User: How does this starting nanobody sit on translation initiation factor IF-1?

Target: METENTNINNTNNSQSSNQQSSQKAIRTEGRVLEALPNAFFKVLLDDKREIMGFLSGKMRLNKITILPGDKVTIEMSPYDKDKGRIVYRLK

Starting design: EVQLVESGGGLVQPGRSLTLSCAASGFTVSNNAMGWYRQAPGKQRELVAAIGGGSTFYADSVKGRFTISRDNAKNSIYLQMNSLRPEDTALYYCAAISLDISAPNYWGQGTQVTVSS

Backbone model:
Amino acid sequence: METENTNINNTNNSQSSNQQSSQKAIRTEGRVLEALPNAFFKVLLDDKREIMGFLSGKMRLNKITILPGDKVTIEMSPYDKDKGRIVYRLK
Amino acid sequence: EVQLVESGGGLVQPGRSLTLSCAASGFTVSNNAMGWYRQAPGKQRELVAAIGGGSTFYADSVKGRFTISRDNAKNSIYLQMNSLRPEDTALYYCAAISLDISAPNYWGQGTQVTVSS
């Protein structure tokens, strides 16, 4: 019997099929405070907020390693002020 | 249909413990990032704890006091809340956290936690 393998994120991944969504993610910078296994990072933004960061799919595919202390560029969610996507590792 | 149903809220005295539960249907919790958020009166909803991919995340205000966990057999997540303070008083929401930052999360109806002497 198959395991139920429903991924809720995939059902919402192309709500606007031509990718001309009216909401644009805000980019900001921060520093990684804590690297957690696999998907999560605690990130201190330059405005002093601590948020949950997710590594972008491209960075995961390229096996980019993020360490505590690294500076990162974050795309912030317009729907959840406490989450962002790590899209770039700065020096 | 995606549904998230919270339970376990209530009135407790400061310093006591409470366990919240969230039962999910319409999707599998083990394949998704899941979290607990809270909203106190007059404040924005804020992330309290999240679990996904074997990782956990905690807001600084609850770190060391709250523990998120997952029971895949029951398709559920939990929040163990220890050493409760009056400032933990809020409506607590279970969420399926969309990793597509351009999409909203999925939310339960919330369960009230009130910490008062």

Expert: CDR1 meets target Ile8 and Phe40, CDR2 lies along target Leu36 and Met52, and CDR3 reaches target Phe54 and the stretch from Glu75 to Arg85. Numbering is sequential along each chain. All structures and binding changes here are computed, not measured.

User: What do glycine 52 to histidine, serine 102 to glutamate and proline 104 to glutamate do?

Expert: Gly52 grazes target Phe40, while Ser102 brushes target Tyr79 and Pro104 rests against it. The variant is expected to be a stronger binder and becomes the working design. His52 takes over from binder Ala33 against target Phe40, possibly filling space better, though no replacement is isolated.

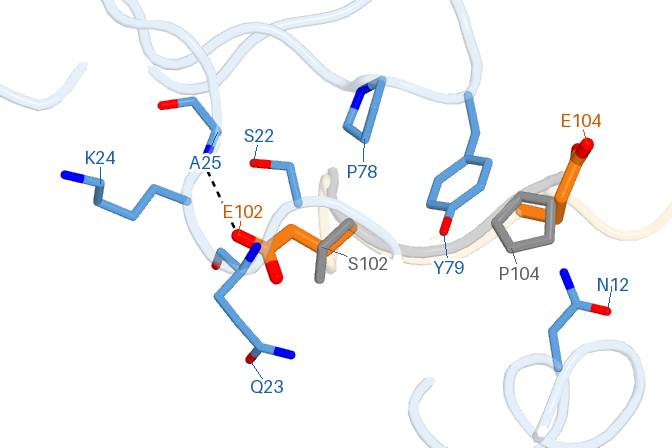
Serine 102 and proline 104 to glutamate near target Tyr79, with old side chains gray, new ones orange and target residues blue. Only one of the repeated predictions is pictured each time, with dashes for its possible hydrogen bonds; some don't hold up in repeat predictions, and the text doesn't count them.

User: And alanine 103 to glycine?

Expert: Ala103 skims target Tyr79 and Lys83. A weaker binder is expected, so the working design stands. Glycine's backbone hydrogen-bonds to Lys83, but added flexibility may outweigh that.

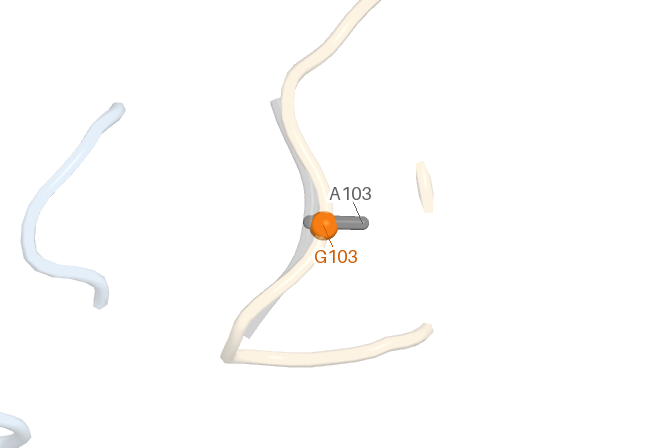
Alanine 103 to glycine, with the old binder laid onto the new pose.

User: Serine 98 to tyrosine?

Expert: Ser98's backbone hydrogen-bonds to target Lys83. This is expected to be a weaker binder. No reliable pose emerges; perhaps the ring lacks room.

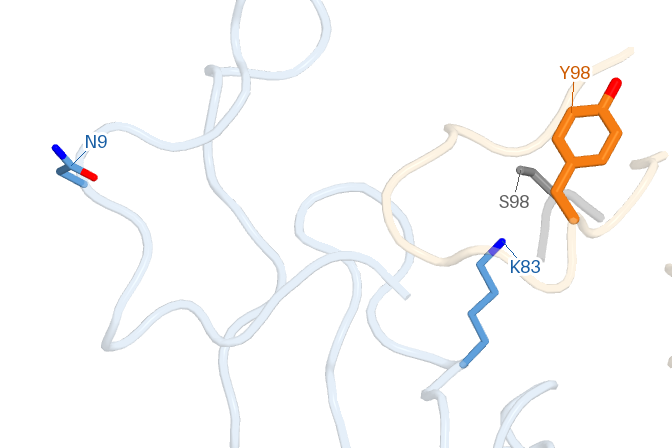
Serine 98 to tyrosine near target Asn9 and Lys83.

User: What about isoleucine 101 to lysine?

Expert: Ile101 nestles against target Glu75, Ser77, Gly84 and Arg85. The prediction is a far weaker binder. Its placement is uncertain, but burying a charge near Arg85 could be costly.

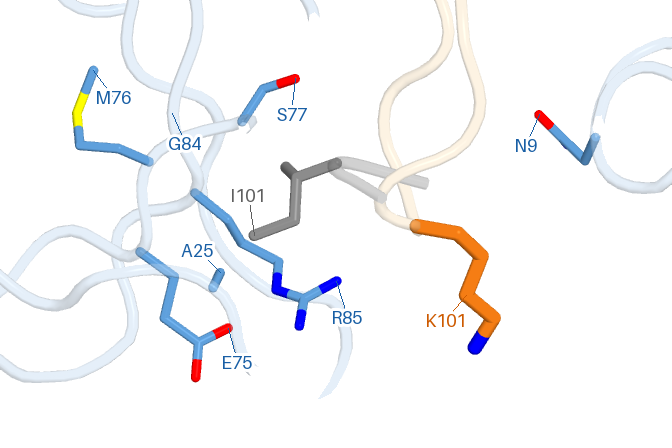
Isoleucine 101 to lysine, laid onto the earlier pose near target Glu75 and Arg85.

User: Glycine 26 to threonine, isoleucine 97 to methionine and asparagine 105 to glycine?

Expert: Gly26 has no lasting contact, Ile97 brushes target Met52 and Phe54, and Asn105 hydrogen-bonds to target Asp80 and Lys83. A much weaker binder is expected. Without a dependable pose, losing Asn105's bonds is only one possible cause.

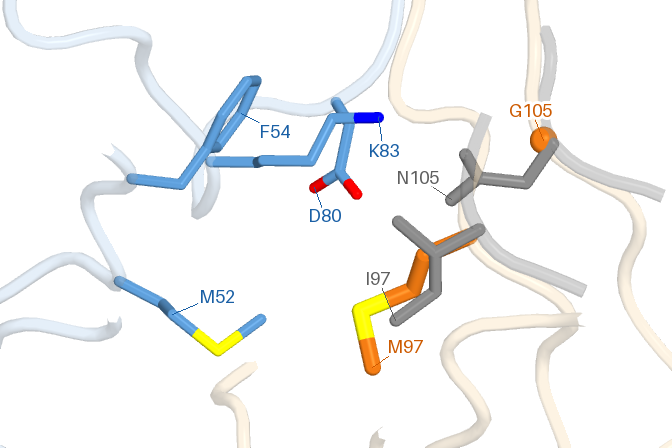
Isoleucine 97 to methionine and asparagine 105 to glycine near target Met52 and Lys83.

User: Alanine 33 to valine, serine 55 to glycine, alanine 103 to lysine and tyrosine 106 to tryptophan?

Expert: Ala33 has no steady partner, Ser55 bonds to target Pro37's backbone, Ala103 skims target Lys83, and Tyr106 leans on target Ile8. This is expected to be a stronger binder, and all four carry forward. Val33 reaches target Phe40, while Trp106 and binder Val2 meet Ile8, suggesting better hydrophobic cover.

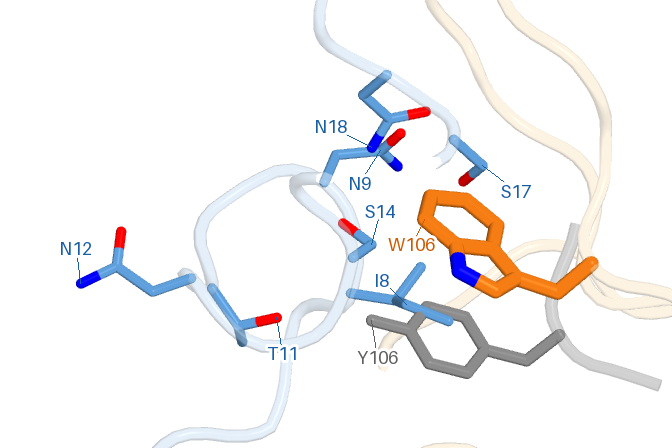
Tyrosine 106 to tryptophan near target Ile8.

User: Threonine 28 to glutamine, asparagine 31 to leucine, glycine 54 to glutamine and asparagine 105 to aspartate?

Expert: Thr28 and Asn31 touch target Thr6, Gly54 grazes target Pro37, and Asn105 bonds to target Asp80 and Lys83. This round is expected to give a far weaker binder. Asp105 forms a salt bridge with Lys83 but sits near Asp80, so repulsion may contribute.

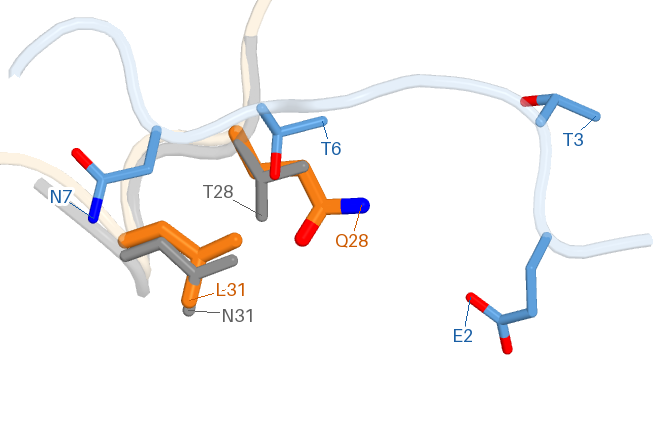
Asparagine 31 to leucine and threonine 28 to glutamine near target Thr6.

User: Asparagine 32 to threonine, alanine 50 to arginine, threonine 56 to aspartate and tyrosine 58 to isoleucine?

Expert: Asn32 bonds to the target backbone at Thr6 and Ile8, Ala50 touches target Met52, Thr56 skims target Leu36, and Tyr58's backbone bonds to target Lys42. A much weaker binder is predicted. Those hydrogen bonds vanish and the pose shifts, perhaps because arginine crowds Met52.

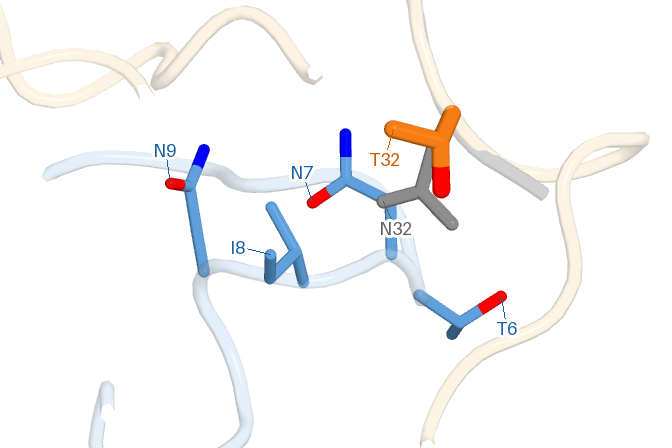
Asparagine 32 to threonine near target Thr6 and Ile8.

User: Isoleucine 97 to leucine, lysine 103 to glutamate, glutamate 104 to glutamine and tryptophan 106 to tyrosine?

Expert: Ile97 and Lys103 brush target Lys83, Glu104 rests on target Tyr79, and Trp106 covers target Ile8. The expectation is a weaker binder. Neither Tyr106 nor binder Asn32 now holds Ile8, a plausible cause.

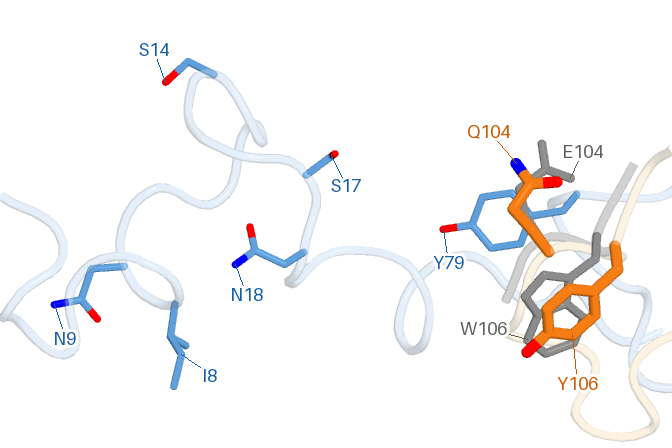
Tryptophan 106 to tyrosine and glutamate 104 to glutamine near target Ile8 and Tyr79.

User: Glycine 26 to leucine, asparagine 31 to isoleucine and glycine 53 to alanine?

Expert: Gly26 lacks a partner, Asn31 touches target Thr6, and Gly53 grazes target Asn38. The variant is expected to be a weaker binder. Ile31 leaves Thr6, and binder Val2 and Phe27 leave target Ile8, probably loosening that segment.

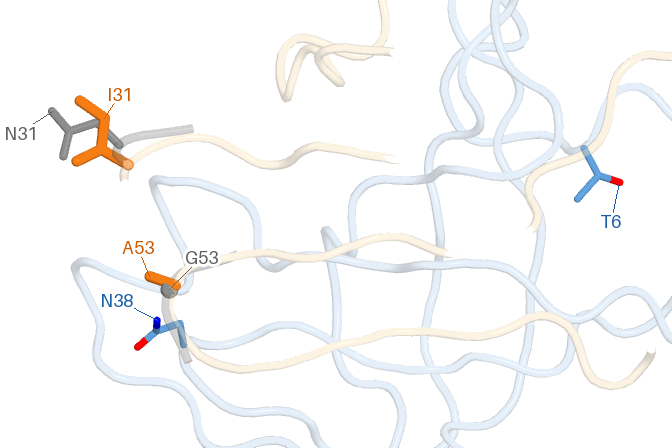
Asparagine 31 to isoleucine and glycine 53 to alanine near target Thr6 and Asn38.

User: Histidine 52 to tyrosine, phenylalanine 57 to tryptophan, glutamate 102 to serine and tryptophan 106 to tyrosine?

Expert: His52 contacts target Asn38 and Phe40, Phe57 spans target Leu36, Lys42, Ile51 and Met52, Glu102 skims target Tyr79, and Trp106 covers target Ile8. A weaker binder is expected. Trp57 bonds to Ile51's backbone, but binder Leu47 and Ala50 lose Met52, possibly displaced by the larger rings.

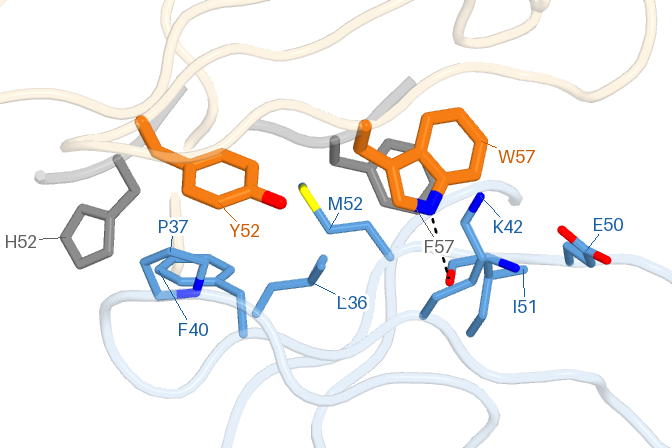
Phenylalanine 57 to tryptophan and histidine 52 to tyrosine near target Phe40 and Met52.

User: What does phenylalanine 57 to valine do?

Expert: Phe57 still spans target Leu36, Lys42, Ile51 and Met52. Valine is expected to make a stronger binder and joins the working design. It touches target Glu34, Leu36 and Lys42, and the pose shifts: binder Tyr37 trades target Asp80 for Asp82, which also forms a salt bridge with binder Arg45. Less bulk apparently lets the framework settle differently.

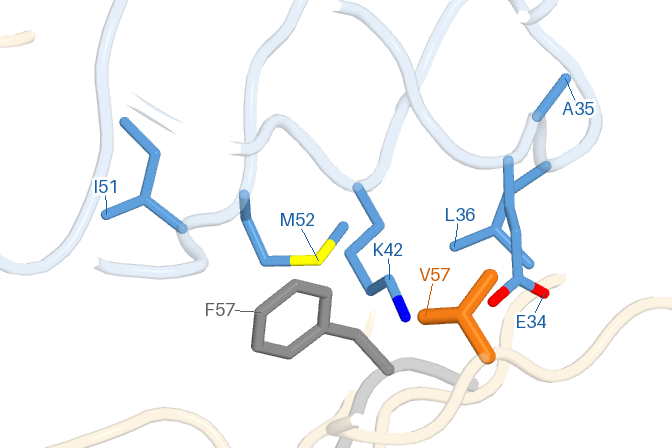
Phenylalanine 57 to valine near target Glu34, Leu36 and Lys42.

User: Histidine 52 to leucine, glycine 55 to serine, isoleucine 101 to proline and asparagine 105 to aspartate?

Expert: His52 bonds to target Asn38, Gly55 grazes target Pro37, Ile101 lies against target Phe54 and Met76, and Asn105 bonds to target Lys83. This is expected to be a far weaker binder. It cannot be placed reliably, so contacts offer no explanation.

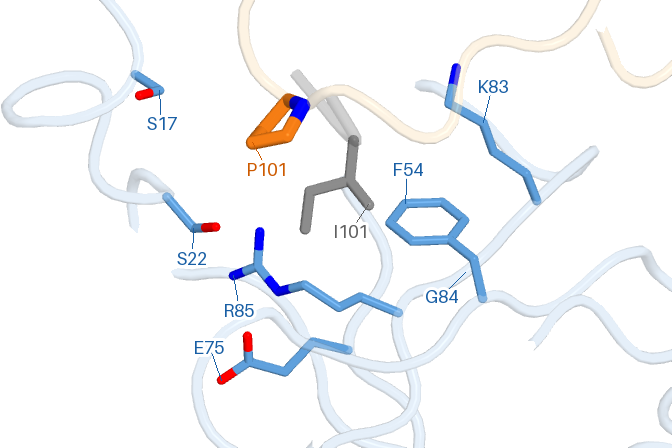
Isoleucine 101 to proline, laid onto the earlier pose near target Phe54 and Arg85.

User: Asparagine 32 to leucine, histidine 52 to tyrosine and tryptophan 106 to valine?

Expert: Asn32 and Trp106 hold target Ile8, while His52 bonds to target Asn38. A much weaker binder is predicted. Tyr52 touches Asn38 without that bond, and Leu32 and Val106 have no steady contacts, so releasing Ile8 likely contributes.

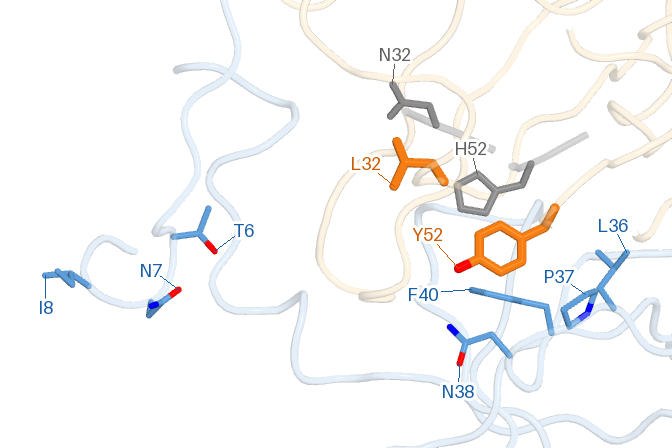
Histidine 52 to tyrosine and asparagine 32 to leucine near target Asn38 and Ile8.

User: And valine 57 to leucine?

Expert: Val57 touches target Glu34, Leu36 and Lys42. A comparable binder is expected, so valine stays. Leu57 reaches target Met52 as binder Leu47 and Ala50 lose it, perhaps an even exchange.

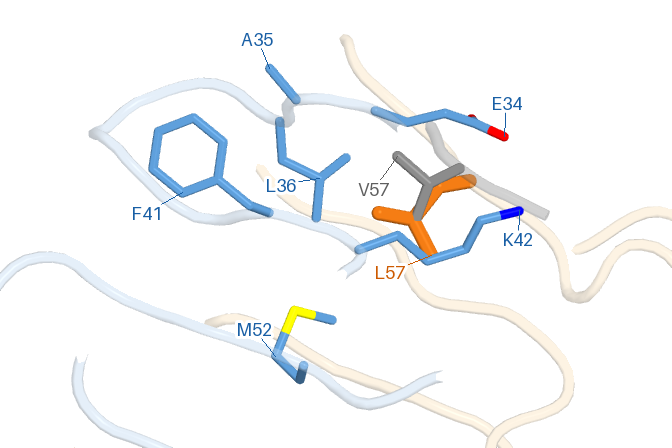
Valine 57 to leucine near target Leu36 and Met52.

User: Isoleucine 101 to proline by itself?

Expert: Ile101 contacts target Phe54, Glu75, Met76, Gly84 and Arg85. Proline is expected to give a weaker binder. It gains a backbone bond with target Ser77 but leaves Phe54, Met76 and Gly84, suggesting that hydrophobic reach matters more.

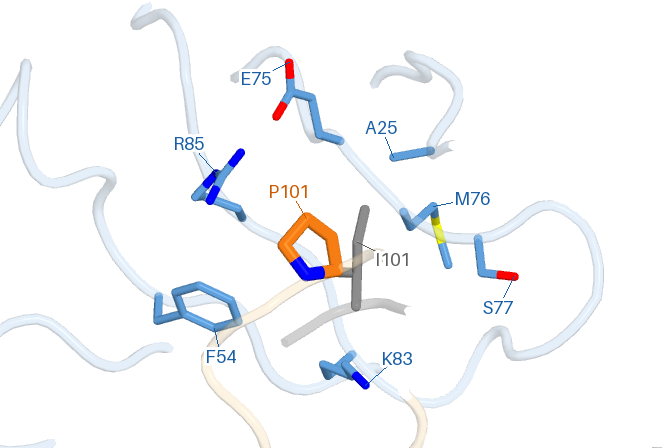
Isoleucine 101 to proline near target Phe54, Met76 and Ser77.

User: Histidine 52 to phenylalanine, leucine 99 to phenylalanine and glutamate 102 to serine?

Expert: His52 touches target Leu36, Pro37 and Phe40 and bonds to Asn38. Leu99 meets target Asn9, Phe40 and Phe54, and Glu102 skims target Ser21. The expected result is a far weaker binder. Phe52 loses Phe40 and the hydrogen bond, and Phe99 loses Phe54, so the rings may fit poorly.

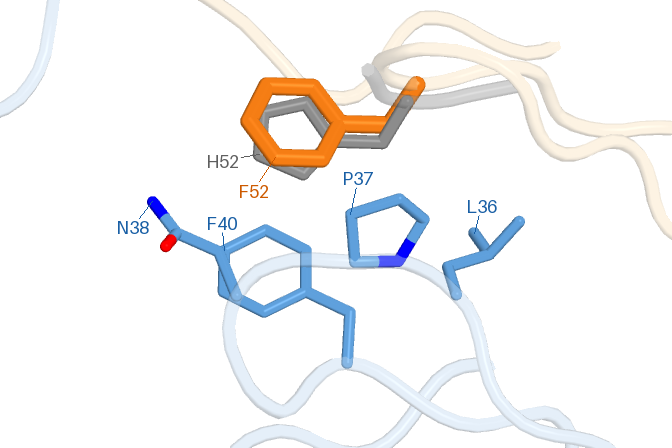
Histidine 52 to phenylalanine near target Asn38 and Phe40.

User: Valine 33 to leucine?

Expert: Val33 rests on target Phe40. This is expected to be a stronger binder and becomes the working design. Leu33 bridges target Phe40 and Met52, and binder Val57 and Ile97 also close onto Met52. The longer side chain probably fills a hydrophobic gap.

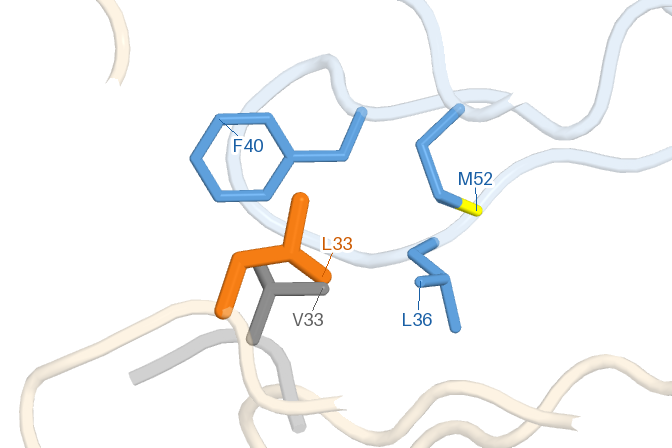
Valine 33 to leucine near target Phe40 and Met52.

User: Leucine 33 to phenylalanine?

Expert: Leu33 spans target Phe40 and Met52. A far weaker binder is expected. The ring adds target Leu36, but binder Ala50 and Ile97 lose Met52, suggesting that it overfills the space.

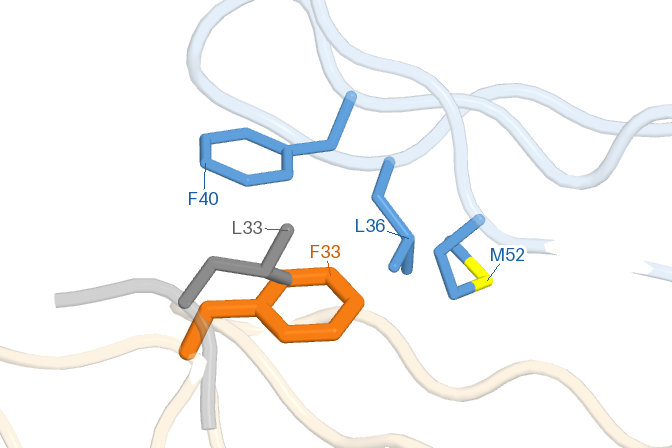
Leucine 33 to phenylalanine near target Leu36, Phe40 and Met52.

User: Which design is best overall, and what does this target want?

Expert: The working design with Leu33, which also keeps His52, Gly55, Val57, Glu102, Lys103, Glu104 and Trp106, is expected to be a far stronger binder than the start.

Final design: EVQLVESGGGLVQPGRSLTLSCAASGFTVSNNLMGWYRQAPGKQRELVAAIHGGGTVYADSVKGRFTISRDNAKNSIYLQMNSLRPEDTALYYCAAISLDIEKENWWGQGTQVTVSS

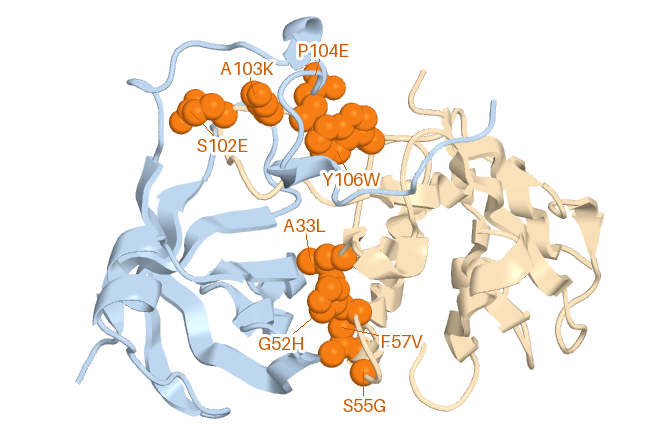
The final complex, with the target pale blue, the binder pale orange and side chains that differ from the start as orange spheres.

The predictions favor medium aliphatic side chains over target Leu36, Phe40 and Met52: leucine at binder position 33, and valine or leucine at 57. They also favor Ile101 against target Phe54 and Met76. Less directly, the combined rounds support Asn32 and Trp106 around target Ile8, His52 and Leu99 beside target Phe40, and a neutral Asn105 bonding to target Lys83. They disfavor phenylalanine at 33 or 57, tyrosine at 98, lysine or proline at 101, and glycine at 103.